Changes to a minibinder against a phage tail assembly chaperone-like protein

The target was a phage tail assembly chaperone-like domain-containing protein from Enterobacteriaceae.

Target sequence: MGKVNWVSEKSVKAEEVRAKRNILLADSDWRILPDAPGDKTAWSAYRQGLRDLPEQDGFPENVYWPVIPADEHSSAV

Starting binder sequence: SEENVRAFERVASIIVSLVLERPKRRAVLAALRILDEFYRRGMNQDGVSEGDRRMYRRIHREKRDRLDEILREVLQ

Predicted starting complex, target first:
């Protein structure tokens, strides 16, 4: 009997990318609220880039992650 | 199947690793919700054996306990 199957390398990678995307979206939800400080245009563009990840030609194996806006960006280096 | 359980474990481990890189309250809460969603999807698949169910539960508990620990640290 056919069933939805996670086991292909491509489908597992897609789920990994979507999980990271969803975490980053949730971490930035507050940035676009009316009362939030900061550059809402930059944060909205960042979040749109996250939502568009599955549309990239290289999805899911080779995706380009949008760069988090600089005023909240801290170098981990 | 065993293949699906392994895929769940891989995704769950990545979720925990992502949160460890950025241990923020919102990220941990999102990770908990996403982990539970993958767990539910895995458990609701057709033909899940009782052995597979036990493995799903074990992996879910392990990863959830890890996320709960991180959440307690960021809420301090």
């Amino acid at each position: 009997m056919g069933k939805v199957n996670w086991v292909s390398e491509k489908s597992v990678k897609a789920e990994e990318v979507r999980a990271k995307r969803n975490i980053l979206l949730a971490d930035s939800d507050w940035r676009i609220l009316p009362d939030a400080p900061g550059d809402k245009t930059a944060w909205s563009a960042y979040r749109q880039g996250l939502r568009d990840l599955p549309e990239q030609d290289g999805f899911p194996e080779n995706v380009y992650w949008p760069v988090i806006p600089a005023d909240e960006h801290s170098s981990a280096v | 199947s065993e293949e699906n359980v392994r895929a769940f474990e891989r995704v769950a481990s990545i979720i925990v690793s992502l949160v460890l890189e950025r241990p923020k309250r919102r990220a941990v809460l999102a990770a908990l919700r996403i982990l539970d969603e993958f767990y539910r999807r895995g458990m609701n698949q057709d033909g899940v054996s009782e052995g597979d169910r036990r493995m799903y539960r074990r992996i879910h508990r392990e990863k959830r306990d890890r996320l709960d620990e991180i959440l307690r640290e960021v809420l301090q």

Every structure and every effect on binding described here was computed rather than measured.

The first variant carried p.Phe38Tyr in the binder's second helix and was predicted to match the starting design in binding. Phenylalanine had rested against target Trp6 and Glu15. Tyrosine kept both, reached target Ala19 and hydrogen-bonded to the side chain and backbone of Glu15. Those bonds may only have repaid the cost of taking a hydroxyl out of water, and the starting design remained the parent, the best so far.

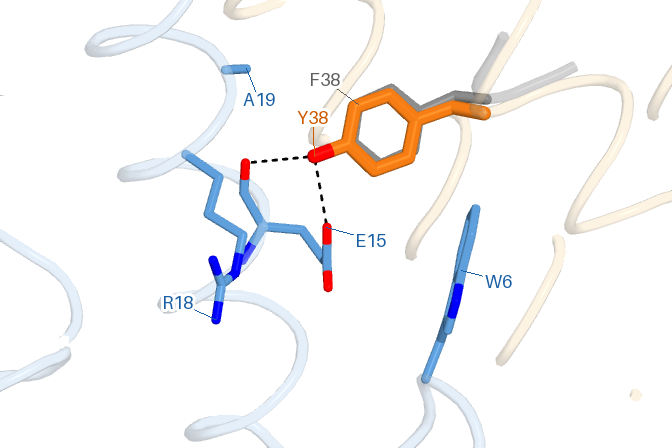
The p.Phe38Tyr change, with the old side chain in gray, the new in orange, and target Trp6, Glu15, Arg18 and Ala19 in blue. Dashes in these pictures mark polar contacts in a single prediction; only those that persist from model to model count as bonds in the text.

At the same position, p.Phe38Val appeared neutral for predicted binding. The smaller valine held on to target Trp6 but lost Glu15, while binder Lys24 replaced Arg22 in a salt bridge to target Asp27. A nonpolar contact with the tryptophan seemed sufficient, even without an aromatic ring.

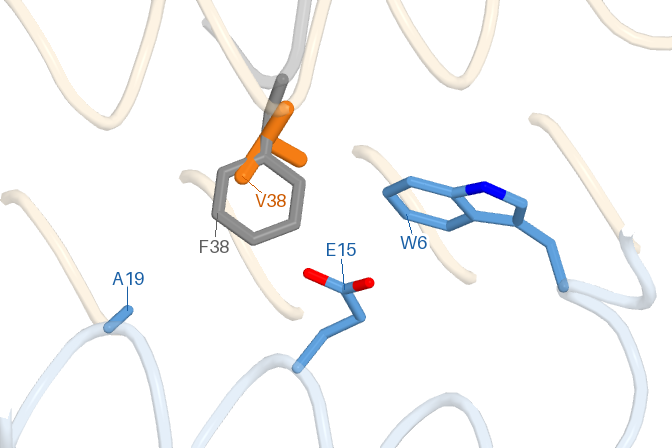
The p.Phe38Val change beside target Trp6, Glu15 and Ala19.

One would expect the p.Ile15Leu variant, altered in the first helix, to bind more weakly than the parent. Isoleucine had lain against target Ala19, whereas the leucine variant could not be placed reliably on the target. The two side chains are the same size, so the position of the branch may have mattered.

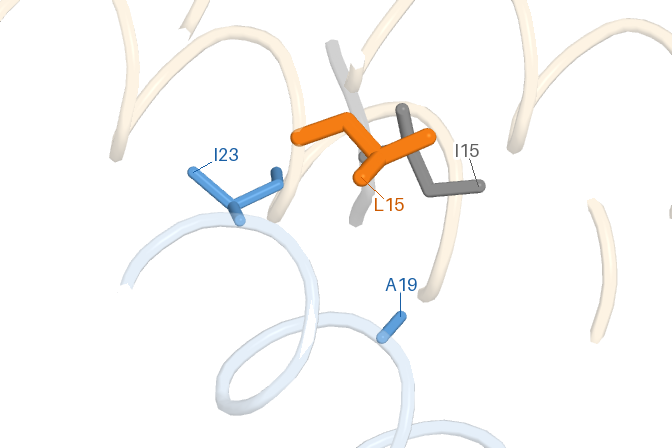
The p.Ile15Leu change near target Ala19 and Ile23.

Given p.Gly47Lys, in a binder loop, the variant was expected to equal the parent. Neither residue made a lasting contact with the target, which probably explained the tolerance. Elsewhere, binder Asn4 and Val11 met target Trp6, and binder Glu3 left target Val7.

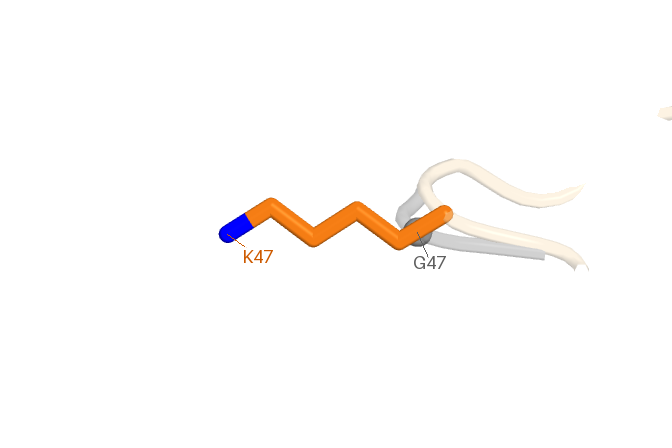
The p.Gly47Lys change, with no target residue close enough to draw.

The p.Ala31Ser variant was predicted to bind less tightly than the parent. This second-helix alanine had just grazed target Ile23, and with serine no dependable complex emerged. A hydroxyl may have been unwelcome beside that hydrocarbon side chain, and serine also favors a helix less than alanine does.

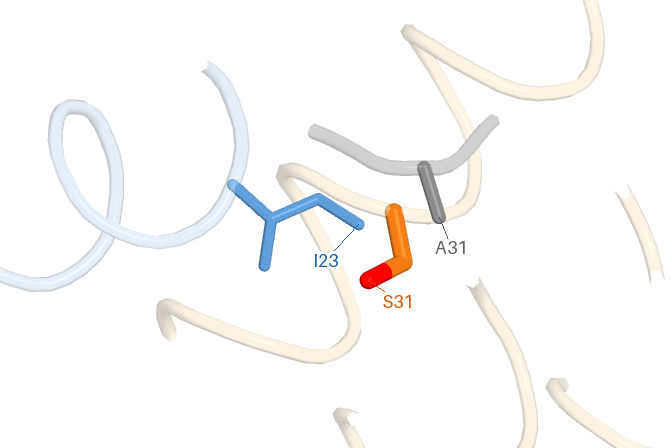
The p.Ala31Ser change next to target Ile23.

Once p.Ile15Val was introduced, the modelled interaction persisted at about the parent's strength. Valine leaned on target Ile23, where isoleucine had met target Ala19. Both branch at the beta carbon, unlike leucine, suggesting that shape counted for more than size here. The parent kept its isoleucine.

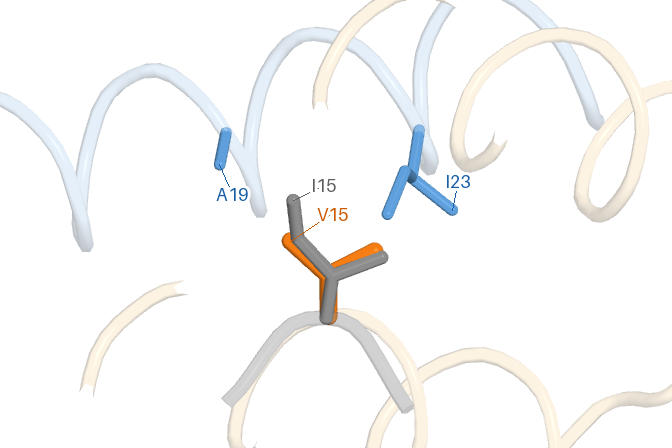
The p.Ile15Val change with target Ala19 and Ile23.

The binder carrying p.Val11Leu, in the first helix, outperformed the parent in predicted binding. Valine had only brushed target Val12, Glu15 and Glu16; leucine settled against all of them and against target Trp6. Its extra reach probably filled a space lined by nonpolar groups and the glutamates' carbon stems. Binder Ala30 also gained target Ile23, binder Ile34 traded target Asn22 for Ala19, and binder Ile15 let go of Ala19. This variant became the parent.

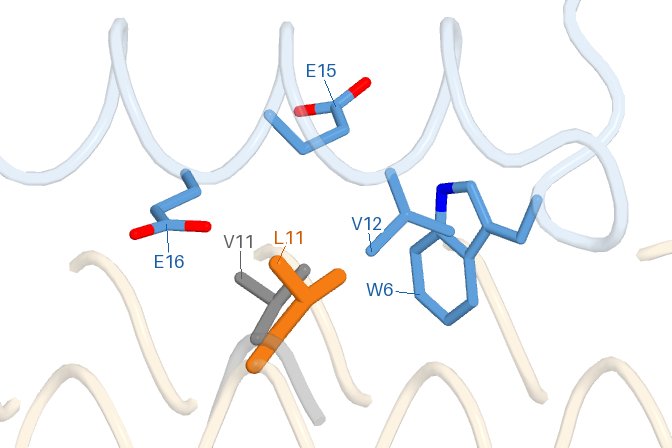
The p.Val11Leu change among target Trp6, Val12, Glu15 and Glu16.

In the calculations, p.Leu18Val, near the end of the first helix, appeared to boost binding greatly. Leucine had rested on target Lys20, and valine engaged both Lys20 and Ile23. Binder Arg10 reached target Glu16 and binder Arg22 reached target Ile68, although binder Ile34 lost target Ala19. The shorter side chain may have let the helices seat together better. The change was carried forward alongside Leu11.

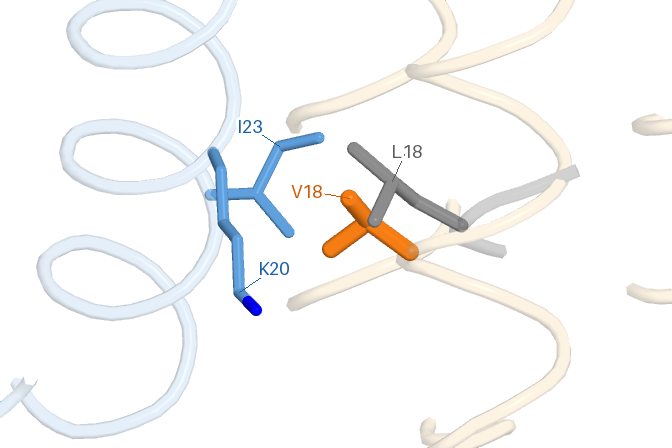
The p.Leu18Val change beside target Lys20 and Ile23.

One would expect far weaker binding from the p.Ile34Glu variant than from this new parent. Isoleucine, on the second helix, had covered target Asn22 and Ile23, and with glutamate the binder found no convincing position. The likely cause was a charge pressed against a largely nonpolar patch.

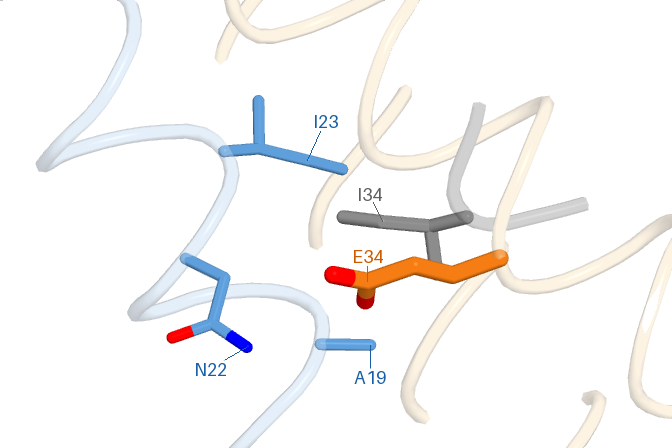
The p.Ile34Glu variant laid onto the parent's pose, with target Ala19, Asn22 and Ile23.

With p.Phe38Leu, the variant was expected to bind on a par with the parent. Leucine retained target Trp6 but gave up the ring's contacts with Glu15 and Ala19. Binder Arg26 gained target Asp27 as binder Arg10 left target Glu16. As with valine, covering the tryptophan seemed to be enough.

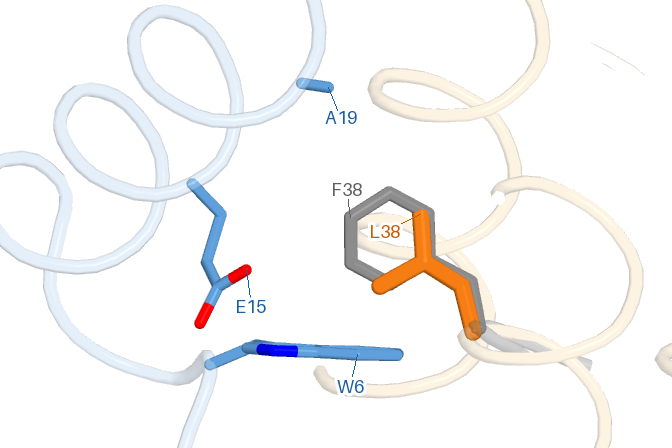
The p.Phe38Leu change near target Trp6, Glu15 and Ala19.

The p.Ala31Leu variant was computed to bind far less tightly than the parent. Alanine by now sat directly against target Ile23, and leucine left the binding arrangement uncertain. There was probably too little room for a large side chain, even a hydrophobic one.

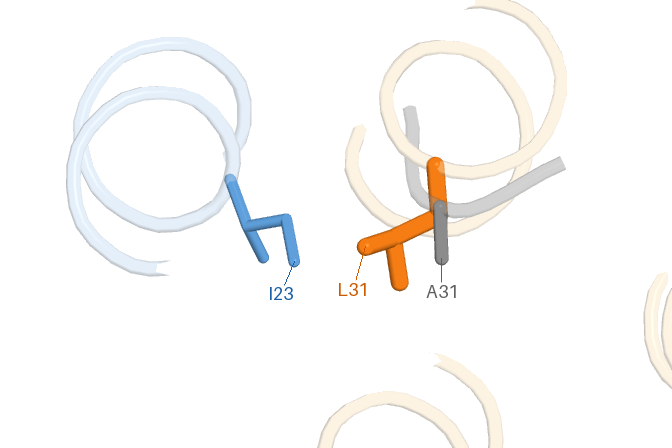
The p.Ala31Leu change beside target Ile23.

After p.Asp46Trp was introduced into a binder loop, predicted affinity stayed about the same. Aspartate and tryptophan each only skimmed target Lys3, and binder Arg26 picked up target Asp27. Indifference to so large a shift in size and charge suggested a peripheral, exposed position.

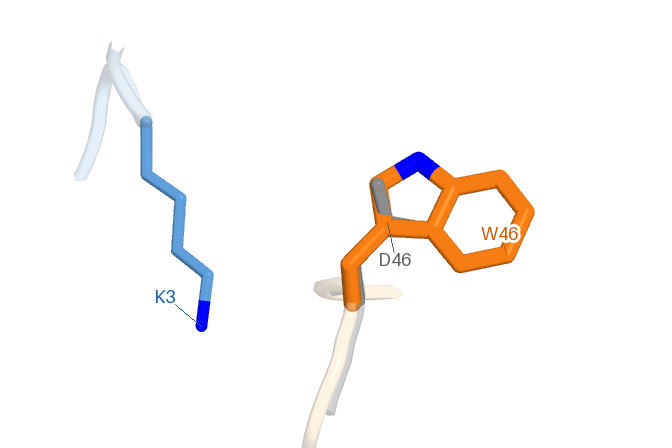
The p.Asp46Trp change near target Lys3.

The binder carrying p.Asn4Tyr, early in the first helix, matched the parent in modelled binding. Asparagine had lightly touched target Trp6 and Val7, and tyrosine made fuller contact with Val7. However, binder Phe8 and Leu11 came off target Trp6, and binder Arg10 came off target Val12, perhaps cancelling the gain.

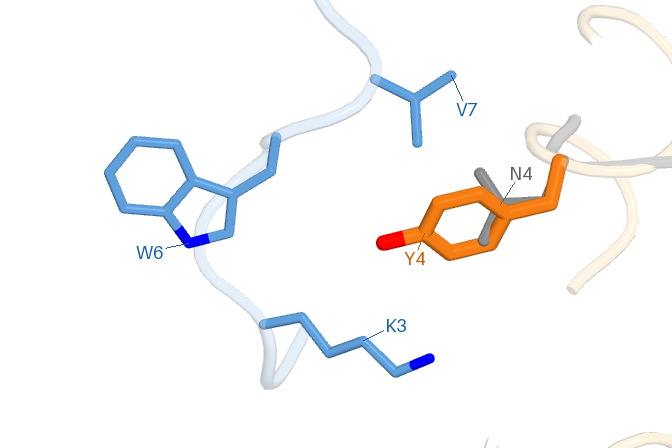
The p.Asn4Tyr change with target Lys3, Trp6 and Val7.

In the third helix, p.Val74Met appeared neutral for computed binding. Neither side chain engaged the target consistently, so exchanging one hydrophobic residue for another presumably offered little. Binder Arg26 gained target Asp27, while binder Arg10 lost its packing against target Val12 and Glu16.

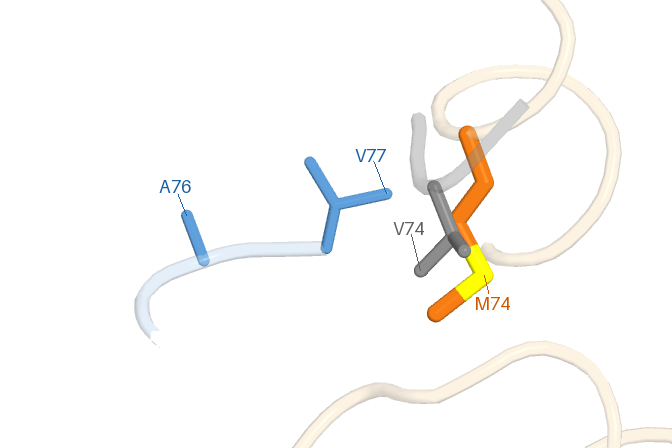
The p.Val74Met change with target Ala76 and Val77.

One would expect the p.Pro23Asp variant to bind much more weakly than the parent. The proline, in the loop between the first two helices, had no persistent target contact, and the variant gave no trustworthy complex, so contacts did not explain the loss. Proline may have held the turn in shape, or the new carboxylate may have been repelled by target Asp27.

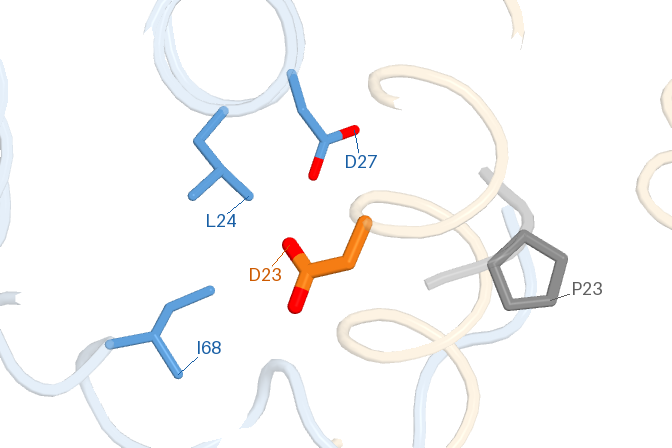
The p.Pro23Asp variant laid onto the parent's pose, with target Leu24, Asp27 and Ile68.

Given p.Ile14His, in the first helix, the variant was expected to surpass the parent in binding. Isoleucine had simply lain against target Glu16; histidine kept that contact and added a hydrogen bond to its backbone. Binder Glu21 also formed a salt bridge with target Lys20 and binder Arg26 met target Asp27, while binder Arg10 stopped packing against Glu16. A polar ring probably suited this charged stretch better than a hydrocarbon did. This variant became the parent.

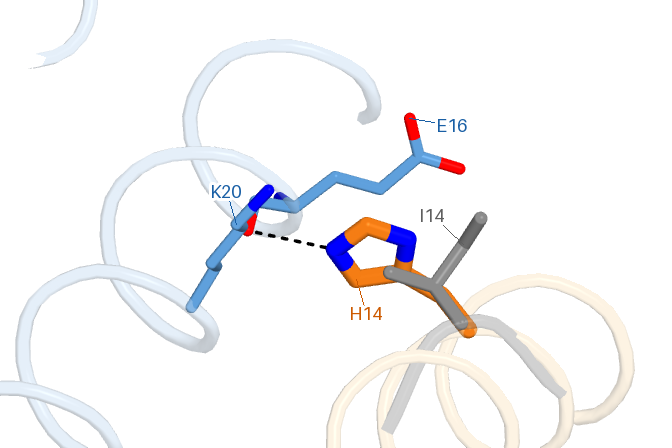
The p.Ile14His change beside target Glu16 and Lys20.

The p.Asn4Glu variant was predicted to bind as well as that parent. Glutamate turned asparagine's glancing contacts with target Trp6 and Val7 into closer ones, but binder Phe8 lost Trp6. As with tyrosine, contact seemed to be redistributed with no net benefit.

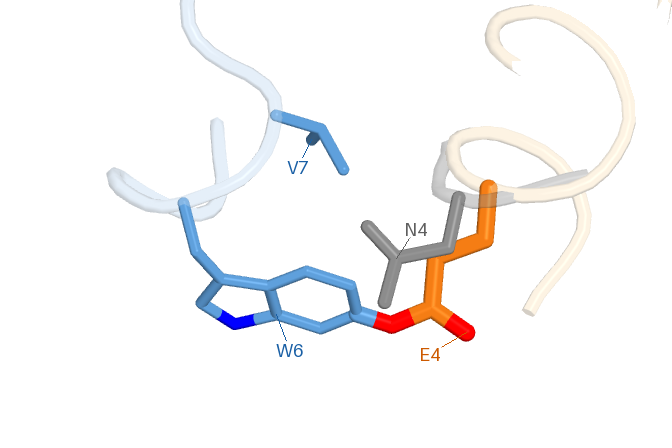
The p.Asn4Glu change next to target Trp6 and Val7.

When p.Asn4Arg was introduced instead, the computed interaction remained essentially as strong. Arginine stayed at the fringe of target Trp6 and Val7, as asparagine had, and grazed Val4, while binder Ile15 lost target Ile23. This position apparently had no preference for either charge, and Asn4 was retained.

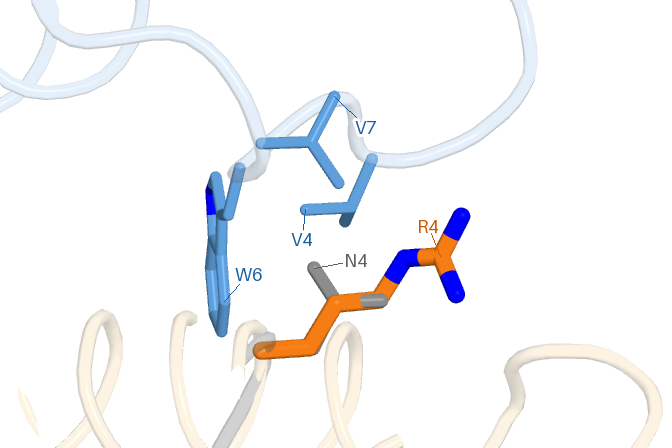
The p.Asn4Arg change near target Val4, Trp6 and Val7.

The binder carrying p.Ala31Ile fell far below the parent in predicted binding. Alanine had made light contact with target Ile23, and the isoleucine variant could not be positioned with any certainty. Together with the leucine result, this pointed to crowding, whichever way the side chain branched.

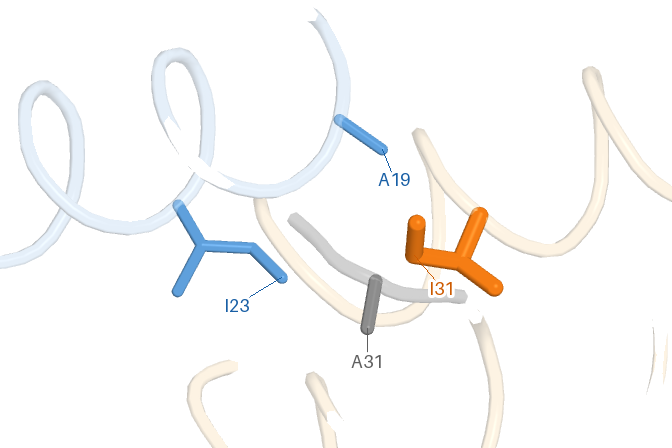
The p.Ala31Ile change with target Ala19 and Ile23.

The best design overall combined p.Val11Leu, p.Leu18Val and p.Ile14His. It had a confidently modelled interface and was predicted to bind far better than the starting design.

Final binder sequence: SEENVRAFERLASHIVSVVLERPKRRAVLAALRILDEFYRRGMNQDGVSEGDRRMYRRIHREKRDRLDEILREVLQ

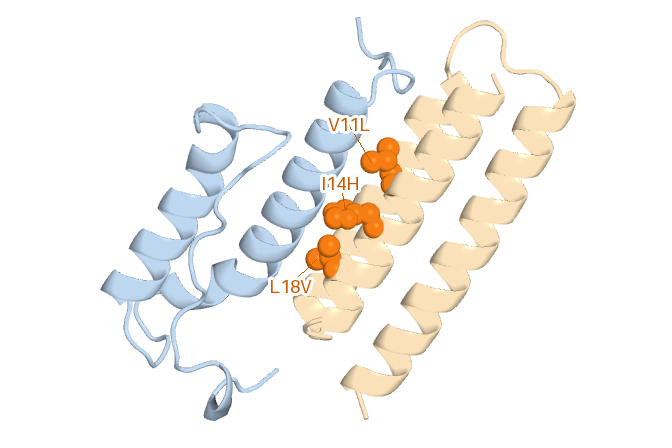
The whole final complex, with the target in pale blue, the binder in pale orange and the side chains that differ from the start as orange spheres.

For this target, the predictions favored a binder whose first two helices laid well-fitted nonpolar side chains over target Trp6 and Ile23. Around Trp6, that meant binder Ala7, Phe8, leucine's reach at position 11, and a hydrophobic or aromatic residue at 38. Around Ile23, it meant a compact valine at binder position 18, a beta-branched residue at 15, alanine at 31 and isoleucine at 34.

Beside that core, the predictions favored a hydrogen-bonding histidine at binder position 14, facing target Glu16. The final model also had salt bridges from binder Arg10 to target Glu9 and Glu16, binder Glu21 to target Lys20, binder Arg22 to target Asp27, and binder Arg41 to target Glu15, although no variant tested these directly. Binder positions 4, 46, 47 and 74 tolerated the changes tried without benefit. The changes to avoid, by these predictions, were leucine at 15, serine at 31 and, above all, bulk at 31, a negative charge at 34 and aspartate in place of the binder's loop Pro23.